Nanobody variants against a steroid delta-isomerase

The surface covered by this nanobody, on a steroid delta-isomerase from the Bacteroidota/Chlorobiota group, comprised a helix, the loop leaving it, and several neighbouring strands and loops. Every structure and effect described here came from computational prediction, and none was confirmed by experiment.

The target sequence: MKKLFLLCSMLGSFSLLAQKNSPTDLAQQQLKAYNQRNIEAFLEPYSDSVKVYEFPNKLMYKGKETMRKSYAEMFKSFPELNCTLKSRVVVGNTVIDEEKVFIKKGTPLIHAVAIYKIALGKIQEVYFISEK

The starting nanobody, a VHH of 120 residues: QWQLVESGGGLVQAGGSLRLSCTASGFTFSFHFMAWYRQTAGNEREWVAFIIPDGFKFYAKSVKGRFTISRDNAKNTVYLQMNSLKPEDTAVYYCATLTSSKDYGGYDHWGQGTPVTVSS

Predicted structure:
């Protein structure tokens, strides 16, 4: 009885401590951090082994550490960097964000789509679509 | 000292092609935004294309499908392949590295420009 009750209590506590972020929550967390140019907060929703593609299947890089190097430089270089979410579609564990990105004065707004695939509580894959 | 040196400009007939090169020195090339801009007399510089550190490429609507930006990190060089050239592409073309960070001086760094003339 005591051991069984302790297990149920620990499972309940584990569920509260392991509060699940939805796919939308993960996409929004990295977007918010991007707009704050906060590199560690930006990386938190991503898997250590994340894969980033140019849609449909061109692998651009993999690994959170490669992502850190690239985005840390971007955040450092562009203190006014801002990504505006135009629209969001969610289907199961896939989030599709239509974005407009402001880099700096004198550059055009970038219109792009990011497709996030979530598994195991983290973003595992990203696919980018841009106007070429 | 940050230096950007453009080359490859010249005179070309409409419908022709040119490949511009920009060689960078004095900074860690692979972590910077690199861009091509162009300027006609009496006008502000307009962006043409840029490439971000991840390798993503973005193009002005007027050149999309005709121009291609690329980079060779081993040679510290960014390229602009210009195909199907039109007289309205006539301009001085500038290579730039884009930054507002105080760690990099707080301003963009520009080359001297390479003139391109496209004749009818």
């Amino acid at each position: 009885m005591k051991k069984l009750f302790l297990l149920c209590s620990m499972l309940g506590s584990f569920s509260l401590l392991a509060q699940k972020n939805s796919p939308t929550d993960l996409a929004q967390q990295q977007l918010k951090a991007y707009n704050q140019r906060n590199i560690e907060a930006f990386l938190e929703p991503y898997s250590d082994s994340v894969k980033v593609y140019e849609f449909p299947n061109k692998l651009m890089y993999k690994g959170k550490e490669t992502m850190r190097k690239s985005y840390a430089e971007m955040f450092k270089s562009f203190p006014e960097l801002n990504c505006t979410l135009k629209s969001r579609v969610v289907v199961g564990n896939t989030v599709i964000d239509e974005e407009k990105v402001f880099i700096k004065k004198g550059t055009p707004l970038i219109h792009a789509v990011a497709i996030y695939k979530i598994a195991l509580g983290k973003i595992q894959e990203v696919y980018f679509i841009s106007e070429k | 000292q940050w230096q950007l040196v453009e080359s490859g400009g010249g005179l070309v007939q409409a419908g022709g092609s040119l490949r511009l090169s920009c060689t960078a020195s004095g900074f860690t090339f692979s972590f910077h935004f690199m861009a091509w801009y162009r300027q006609t007399a009496g006008n502000e510089r307009e962006w043409v294309a840029f490439i971000i550190p991840d390798g993503f490429k973005f193009y002005a609507k007027s050149v999309k499908g005709r121009f291609t930006i690329s980079r060779d990190n081993a040679k510290n060089t960014v390229y602009l392949q210009m195909n199907s050239l039109k007289p309205e592409d006539t301009a001085v073309y500038y290579c730039a590295t884009l930054t507002s960070s105080k760690d990099y001086g707080g301003y963009d760094h520009w080359g001297q420009g390479t003139p391109v003339t496209v004749s009818s």

Numbering runs sequentially along each chain, with no antibody scheme. At the start, CDR1 lay against the target's helix and reached its F78 and I103, while CDR2 covered the target's strands around M60, I110 and F128. CDR3 followed the target from E73 to P79 and also met its K104. Each mutant was built on the working design, meaning the best one so far, and compared with it.

Predicted binding with H32F and F56R improved greatly. In CDR1, H32 had only grazed the target's E73, whereas the phenylalanine rested against it. In CDR2, R56 lay against the target's M60 and F128, as F56 had. An arginine can offer its aliphatic stem to such a patch while leaving its charge in water. The substitutions came together, so this mutant could not apportion the gain, and both entered the working design.

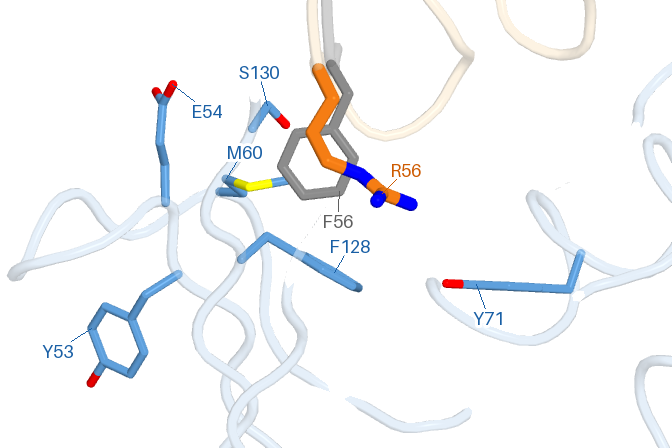
F56R near the target's M60 and F128, with the old side chain in gray, the new one in orange and target residues in blue. Throughout, dashed lines are the polar contacts of just the one model drawn; the text goes by what most predictions agree on, which may be fewer bonds.

Once I52F was made in CDR2, the modelled interaction with the target stayed about as strong as before. The isoleucine had made no consistent contact, and the ring reached the target's M74. However, the binder's F33 lost M74, among other small shifts, so one ring may simply have displaced the other. The working design kept I52.

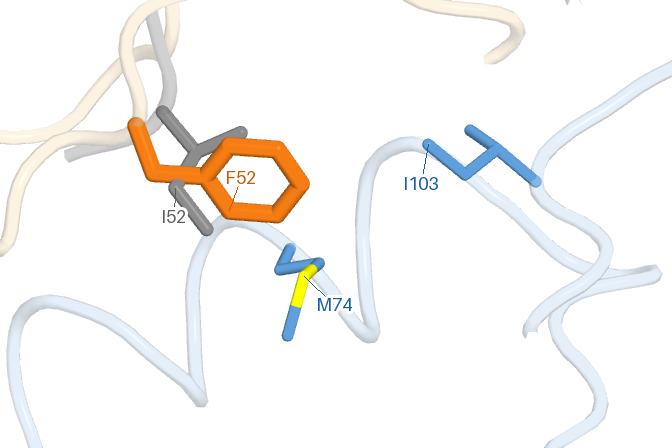
I52F beside the target's M74 and I103.

S100T, in CDR3, rendered the binder less potent in its predicted binding. The threonine retained serine's main-chain hydrogen bond with the target's S77, added a bond to that residue's backbone, and touched the target's K104. Those added contacts did not explain the decline, and the serine stayed.

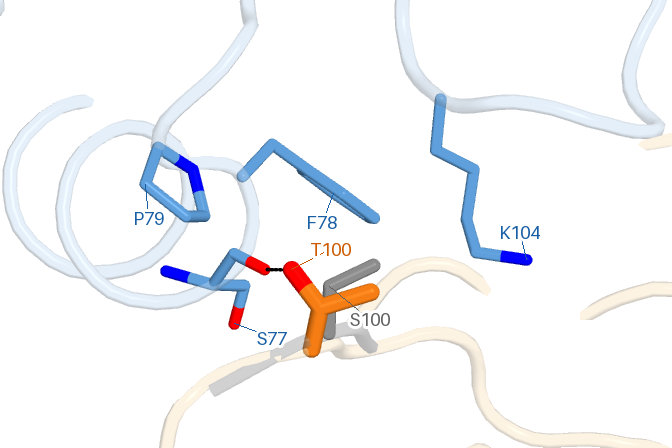
S100T with the target's S77, F78, P79 and K104.

For this binder, F33W with T99S was predicted to hinder binding. The tryptophan in CDR1 kept phenylalanine's contacts with the target's M74, F78 and I103 and extended to its I110. In CDR3, S99 still hydrogen-bonded to the target's S77, but the binder's S101 lost its main-chain bond to that residue. Either extra bulk at 33 or a looser loop at 99 could have been responsible, and neither substitution was kept.

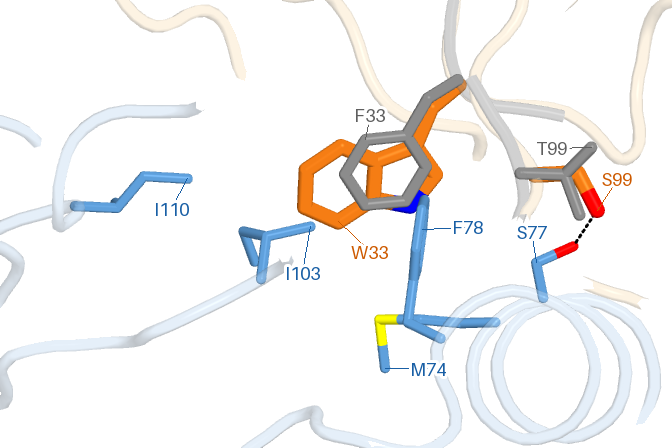
F33W and T99S among the target's M74, S77, F78, I103 and I110.

The complex between the target and the mutant carrying P53L and T99F was computed to be far weaker than with the working design. Beforehand, P53 in CDR2 had just brushed the target's S70, and T99 had hydrogen-bonded to the target's S77. The mutant could not be placed reliably, so its contacts were unknown. A phenyl ring has no hydroxyl to offer, and removing proline might have relaxed CDR2, but the effects could not be separated. Both were dropped.

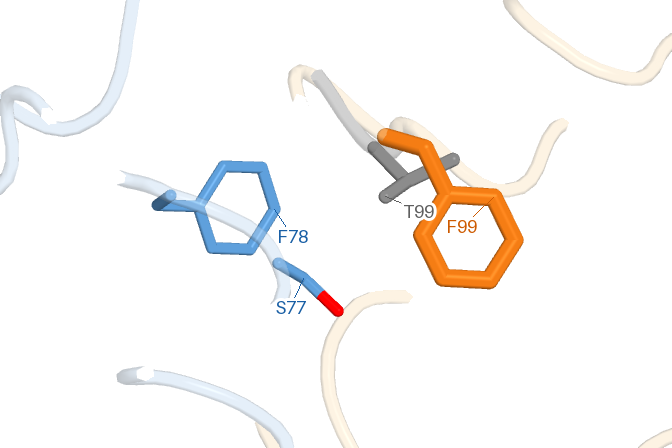
T99F beside the target's S77 and F78.

Predicted binding with F31D held about level. This CDR1 position touched the target's E73 as either a ring or a carboxylate. Elsewhere, the binder's S101 lost its main-chain bond to the target's S77, and the binder's K57 approached the similarly charged K58 of the target. Tolerance of so different a side chain suggested that the ring contributed little, although F31 remained in the working design.

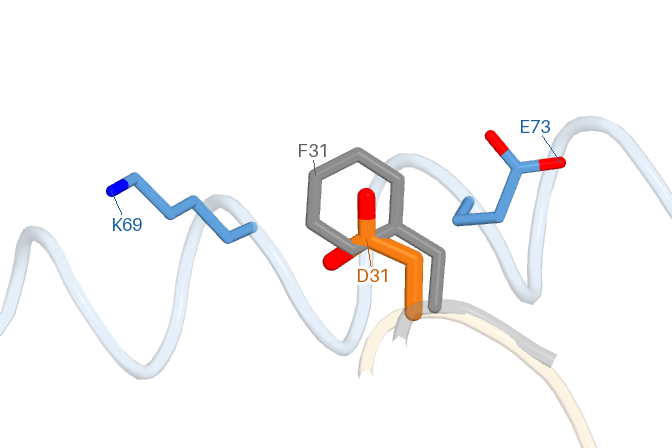
F31D near the target's K69 and E73.

Once D108A was made in CDR3, the predicted interaction was severely undermined. The aspartate had formed a salt bridge with the target's K104, which a methyl group cannot do, and the mutant had no dependable binding orientation. The charge pair probably anchored this end of the loop, though the aspartate may also have supported the loop's shape. D108 was retained.

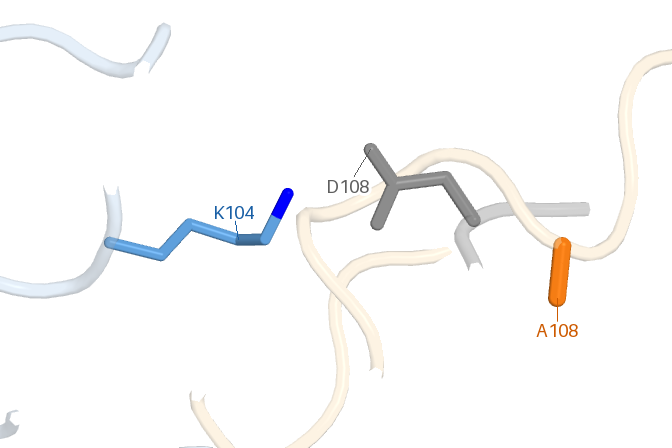
D108A near the target's K104, with the mutant laid onto the earlier design's pose.

T99G rendered the binder far less potent at binding the target, according to the prediction. Glycine removed the side chain at a position that had hydrogen-bonded to the target's S77, and again no trustworthy arrangement of the complex emerged. Here the loss belonged to position 99 alone. Threonine plausibly supplied both a hydroxyl for the end of the helix and a branched shape that restrained CDR3, and it stayed.

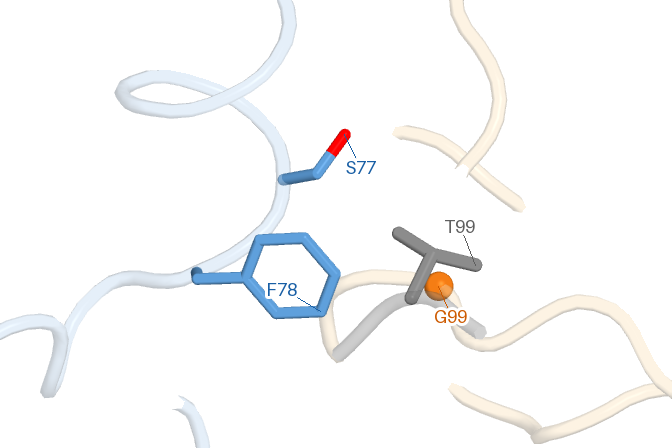
T99G beside the target's S77 and F78.

For this binder, F33L helped predicted binding. Leucine kept the contacts with the target's F78 and I103 but gave up its M74. The binder's P53 now reached that methionine, and its F50 reached the target's I103. A smaller, still hydrophobic side chain seems to have let its neighbours settle onto the patch. L33 was carried forward.

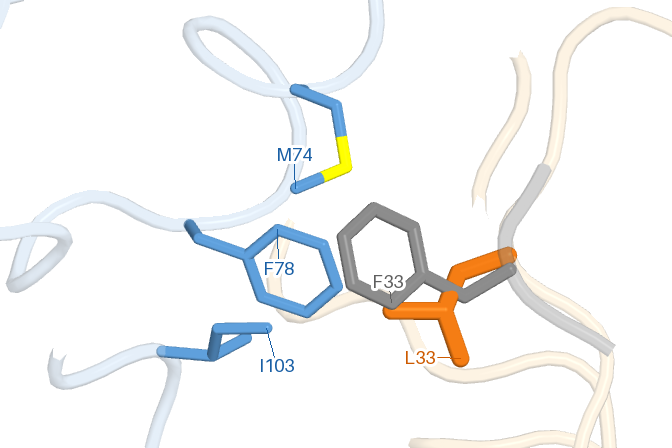
F33L among the target's M74, F78 and I103.

The mutant with L33Y and Y104K was expected to bind far less tightly than the working design. Y33 touched the target's F78 and I103, as leucine had. In CDR3, the binder's Y104 had lain along the target's E73 and K76 and hydrogen-bonded to the glutamate, whereas the lysine found no lasting partner despite its complementary charge. The bond from the binder's T99 to the target's S77 also disappeared. Losing the ring at 104 was a plausible cause, but renewed bulk at 33 could have contributed, and neither change was kept.

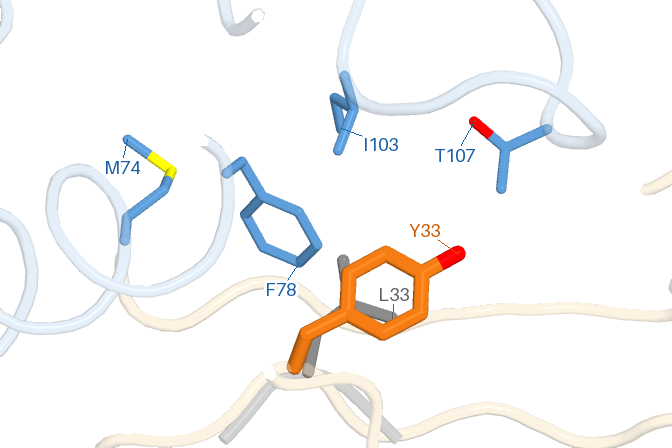
L33Y with the target's M74, F78, I103 and T107.

Modelled binding with I52F, now made alongside L33, improved. Where isoleucine had lacked a stable contact, the ring met the target's M74 and I103, and the binder's L33 shifted from that isoleucine to the methionine. The binder's D54 also gained a hydrogen bond to the target's Y71. The same substitution had been neutral alongside F33, so the leucine had probably made room for it. F52 joined the working design.

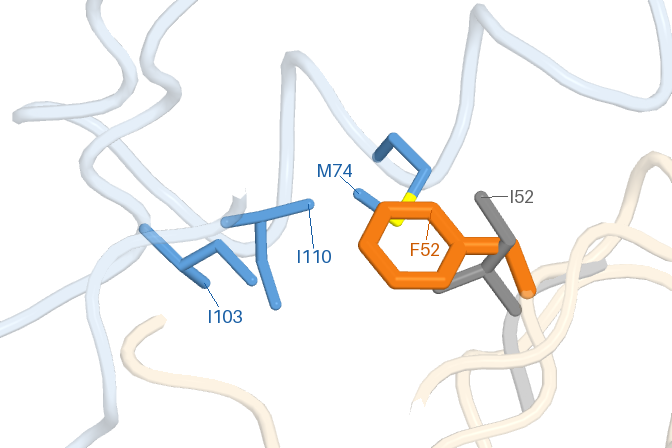
I52F among the target's M74, I103 and I110.

Once L33I and L98I were made, the computed interaction weakened. I33 kept the target's F78 but traded its M74 for I103, and the binder's P53 lost M74 too. In CDR3, I98 remained on the target's F78 and added a contact with its K104. Branching closer to the backbone may have fitted this patch less well at either position, and both leucines stayed.

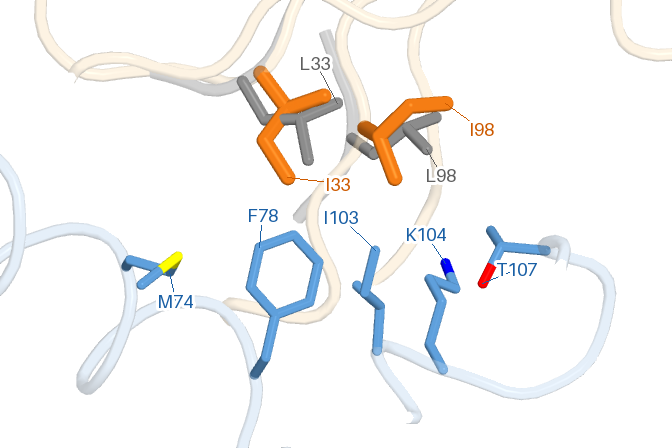
L33I and L98I near the target's M74, F78, I103 and K104.

F31Y together with T99E left the binder much less potent in predicted binding. Y31 kept the target's E73 but lost its K69. E99 still touched the target's S77 but lacked threonine's hydrogen bond, and the binder's L33 and P53 both left the target's M74. Given the earlier tolerance at 31 and sensitivity at 99, the long, charged glutamate was the likelier cause, though it was not tested alone. The pair was set aside.

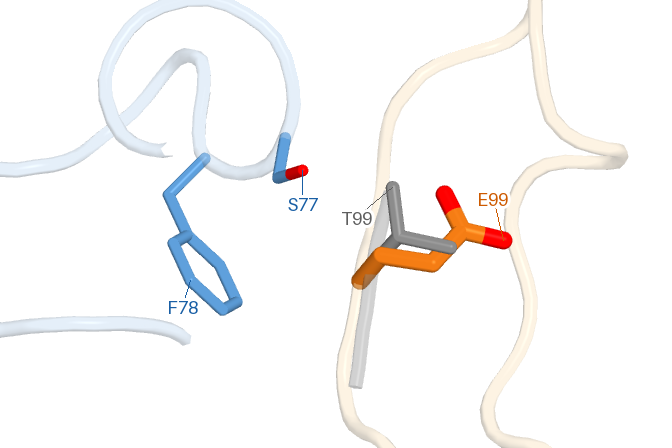
T99E beside the target's S77 and F78.

For this binder, R56F, a return to the starting residue, hindered modelled binding. The ring kept arginine's contacts with the target's M60 and F128 and added its V52, Y53 and E54. Meanwhile, the binder's L33 and P53 lost the target's M74, and P53 also left the target's S70. A ring drawn toward the strands may have eased the binder away from the helix. R56 stayed, now supported by a comparison of its own.

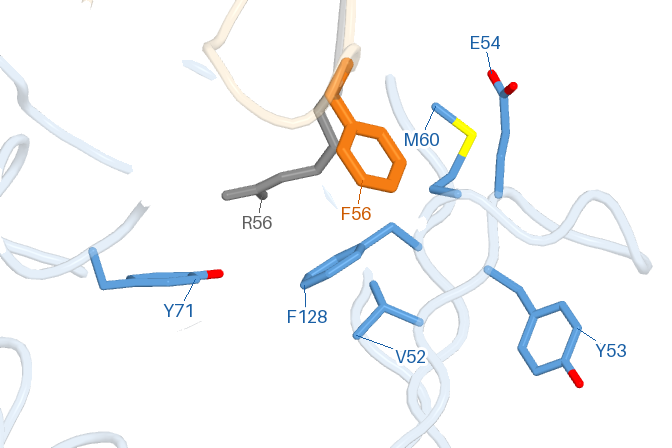
R56F with the target's V52, Y53, E54, M60 and F128.

The complex between the target and the mutant bearing L98Y and D108S was predicted to be much weaker than with the working design. Y98 stayed on the target's F78, reached its K104 and made a backbone hydrogen bond to its S77. S108 lost the salt bridge to the target's K104 and found nothing in its place, while the binder's L33 and P53 again left the target's M74. The result agreed with D108A in pointing to the missing charge, although the bulkier tyrosine may have shared the blame. Neither was adopted.

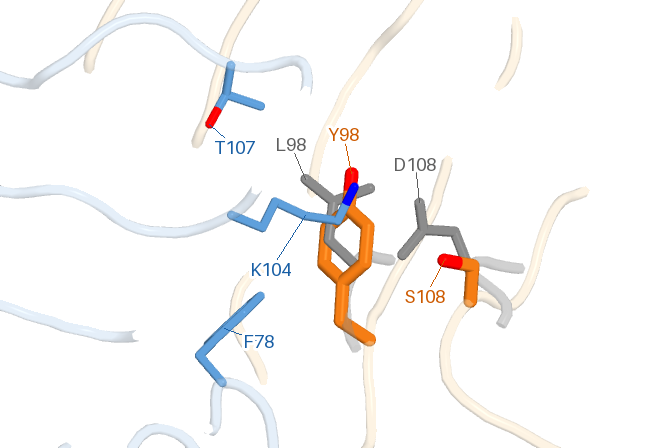
L98Y and D108S near the target's F78, K104 and T107.

The best design overall carried H32F, F33L, I52F and F56R. It was predicted to bind far better than the start, with a confidently modelled interface.

Its sequence: QWQLVESGGGLVQAGGSLRLSCTASGFTFSFFLMAWYRQTAGNEREWVAFIFPDGRKFYAKSVKGRFTISRDNAKNTVYLQMNSLKPEDTAVYYCATLTSSKDYGGYDHWGQGTPVTVSS

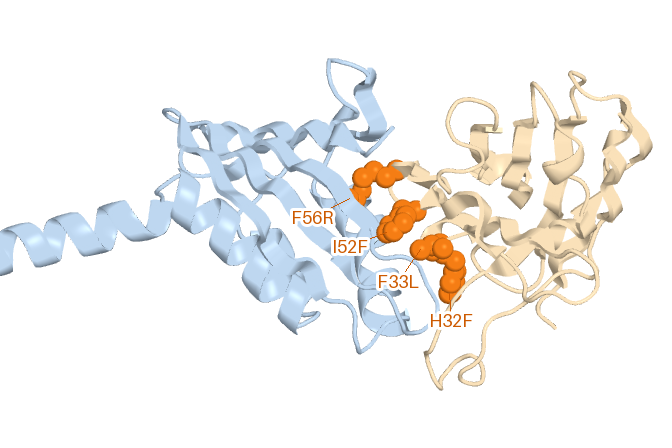
The whole final complex, with the target in pale blue, the binder in pale orange and the side chains that differ from the start as orange spheres.

Against this target, the predictions favored hydrophobic side chains sized to share its M74, F78 and I103 patch: leucine at binder position 33 with phenylalanine at 52, accompanied by F50, P53 and L98. Over the target's M60 and F128, they preferred arginine to phenylalanine at binder position 56. Near the target's E73, the binder's F32 belonged to a favorable pair but was never isolated, and position 31 tolerated aspartate.

In CDR3, the predictions favored threonine at 99 and serine at 100 against the target's S77, aspartate at 108 opposite the target's K104 and, less certainly, tyrosine at binder position 104 along the helix. They argued against stripping out those polar anchors and, more tentatively, against crowding position 33 with a ring. Extra contacts were a poor guide by themselves, since several substitutions touched more of the target while predicted binding fell.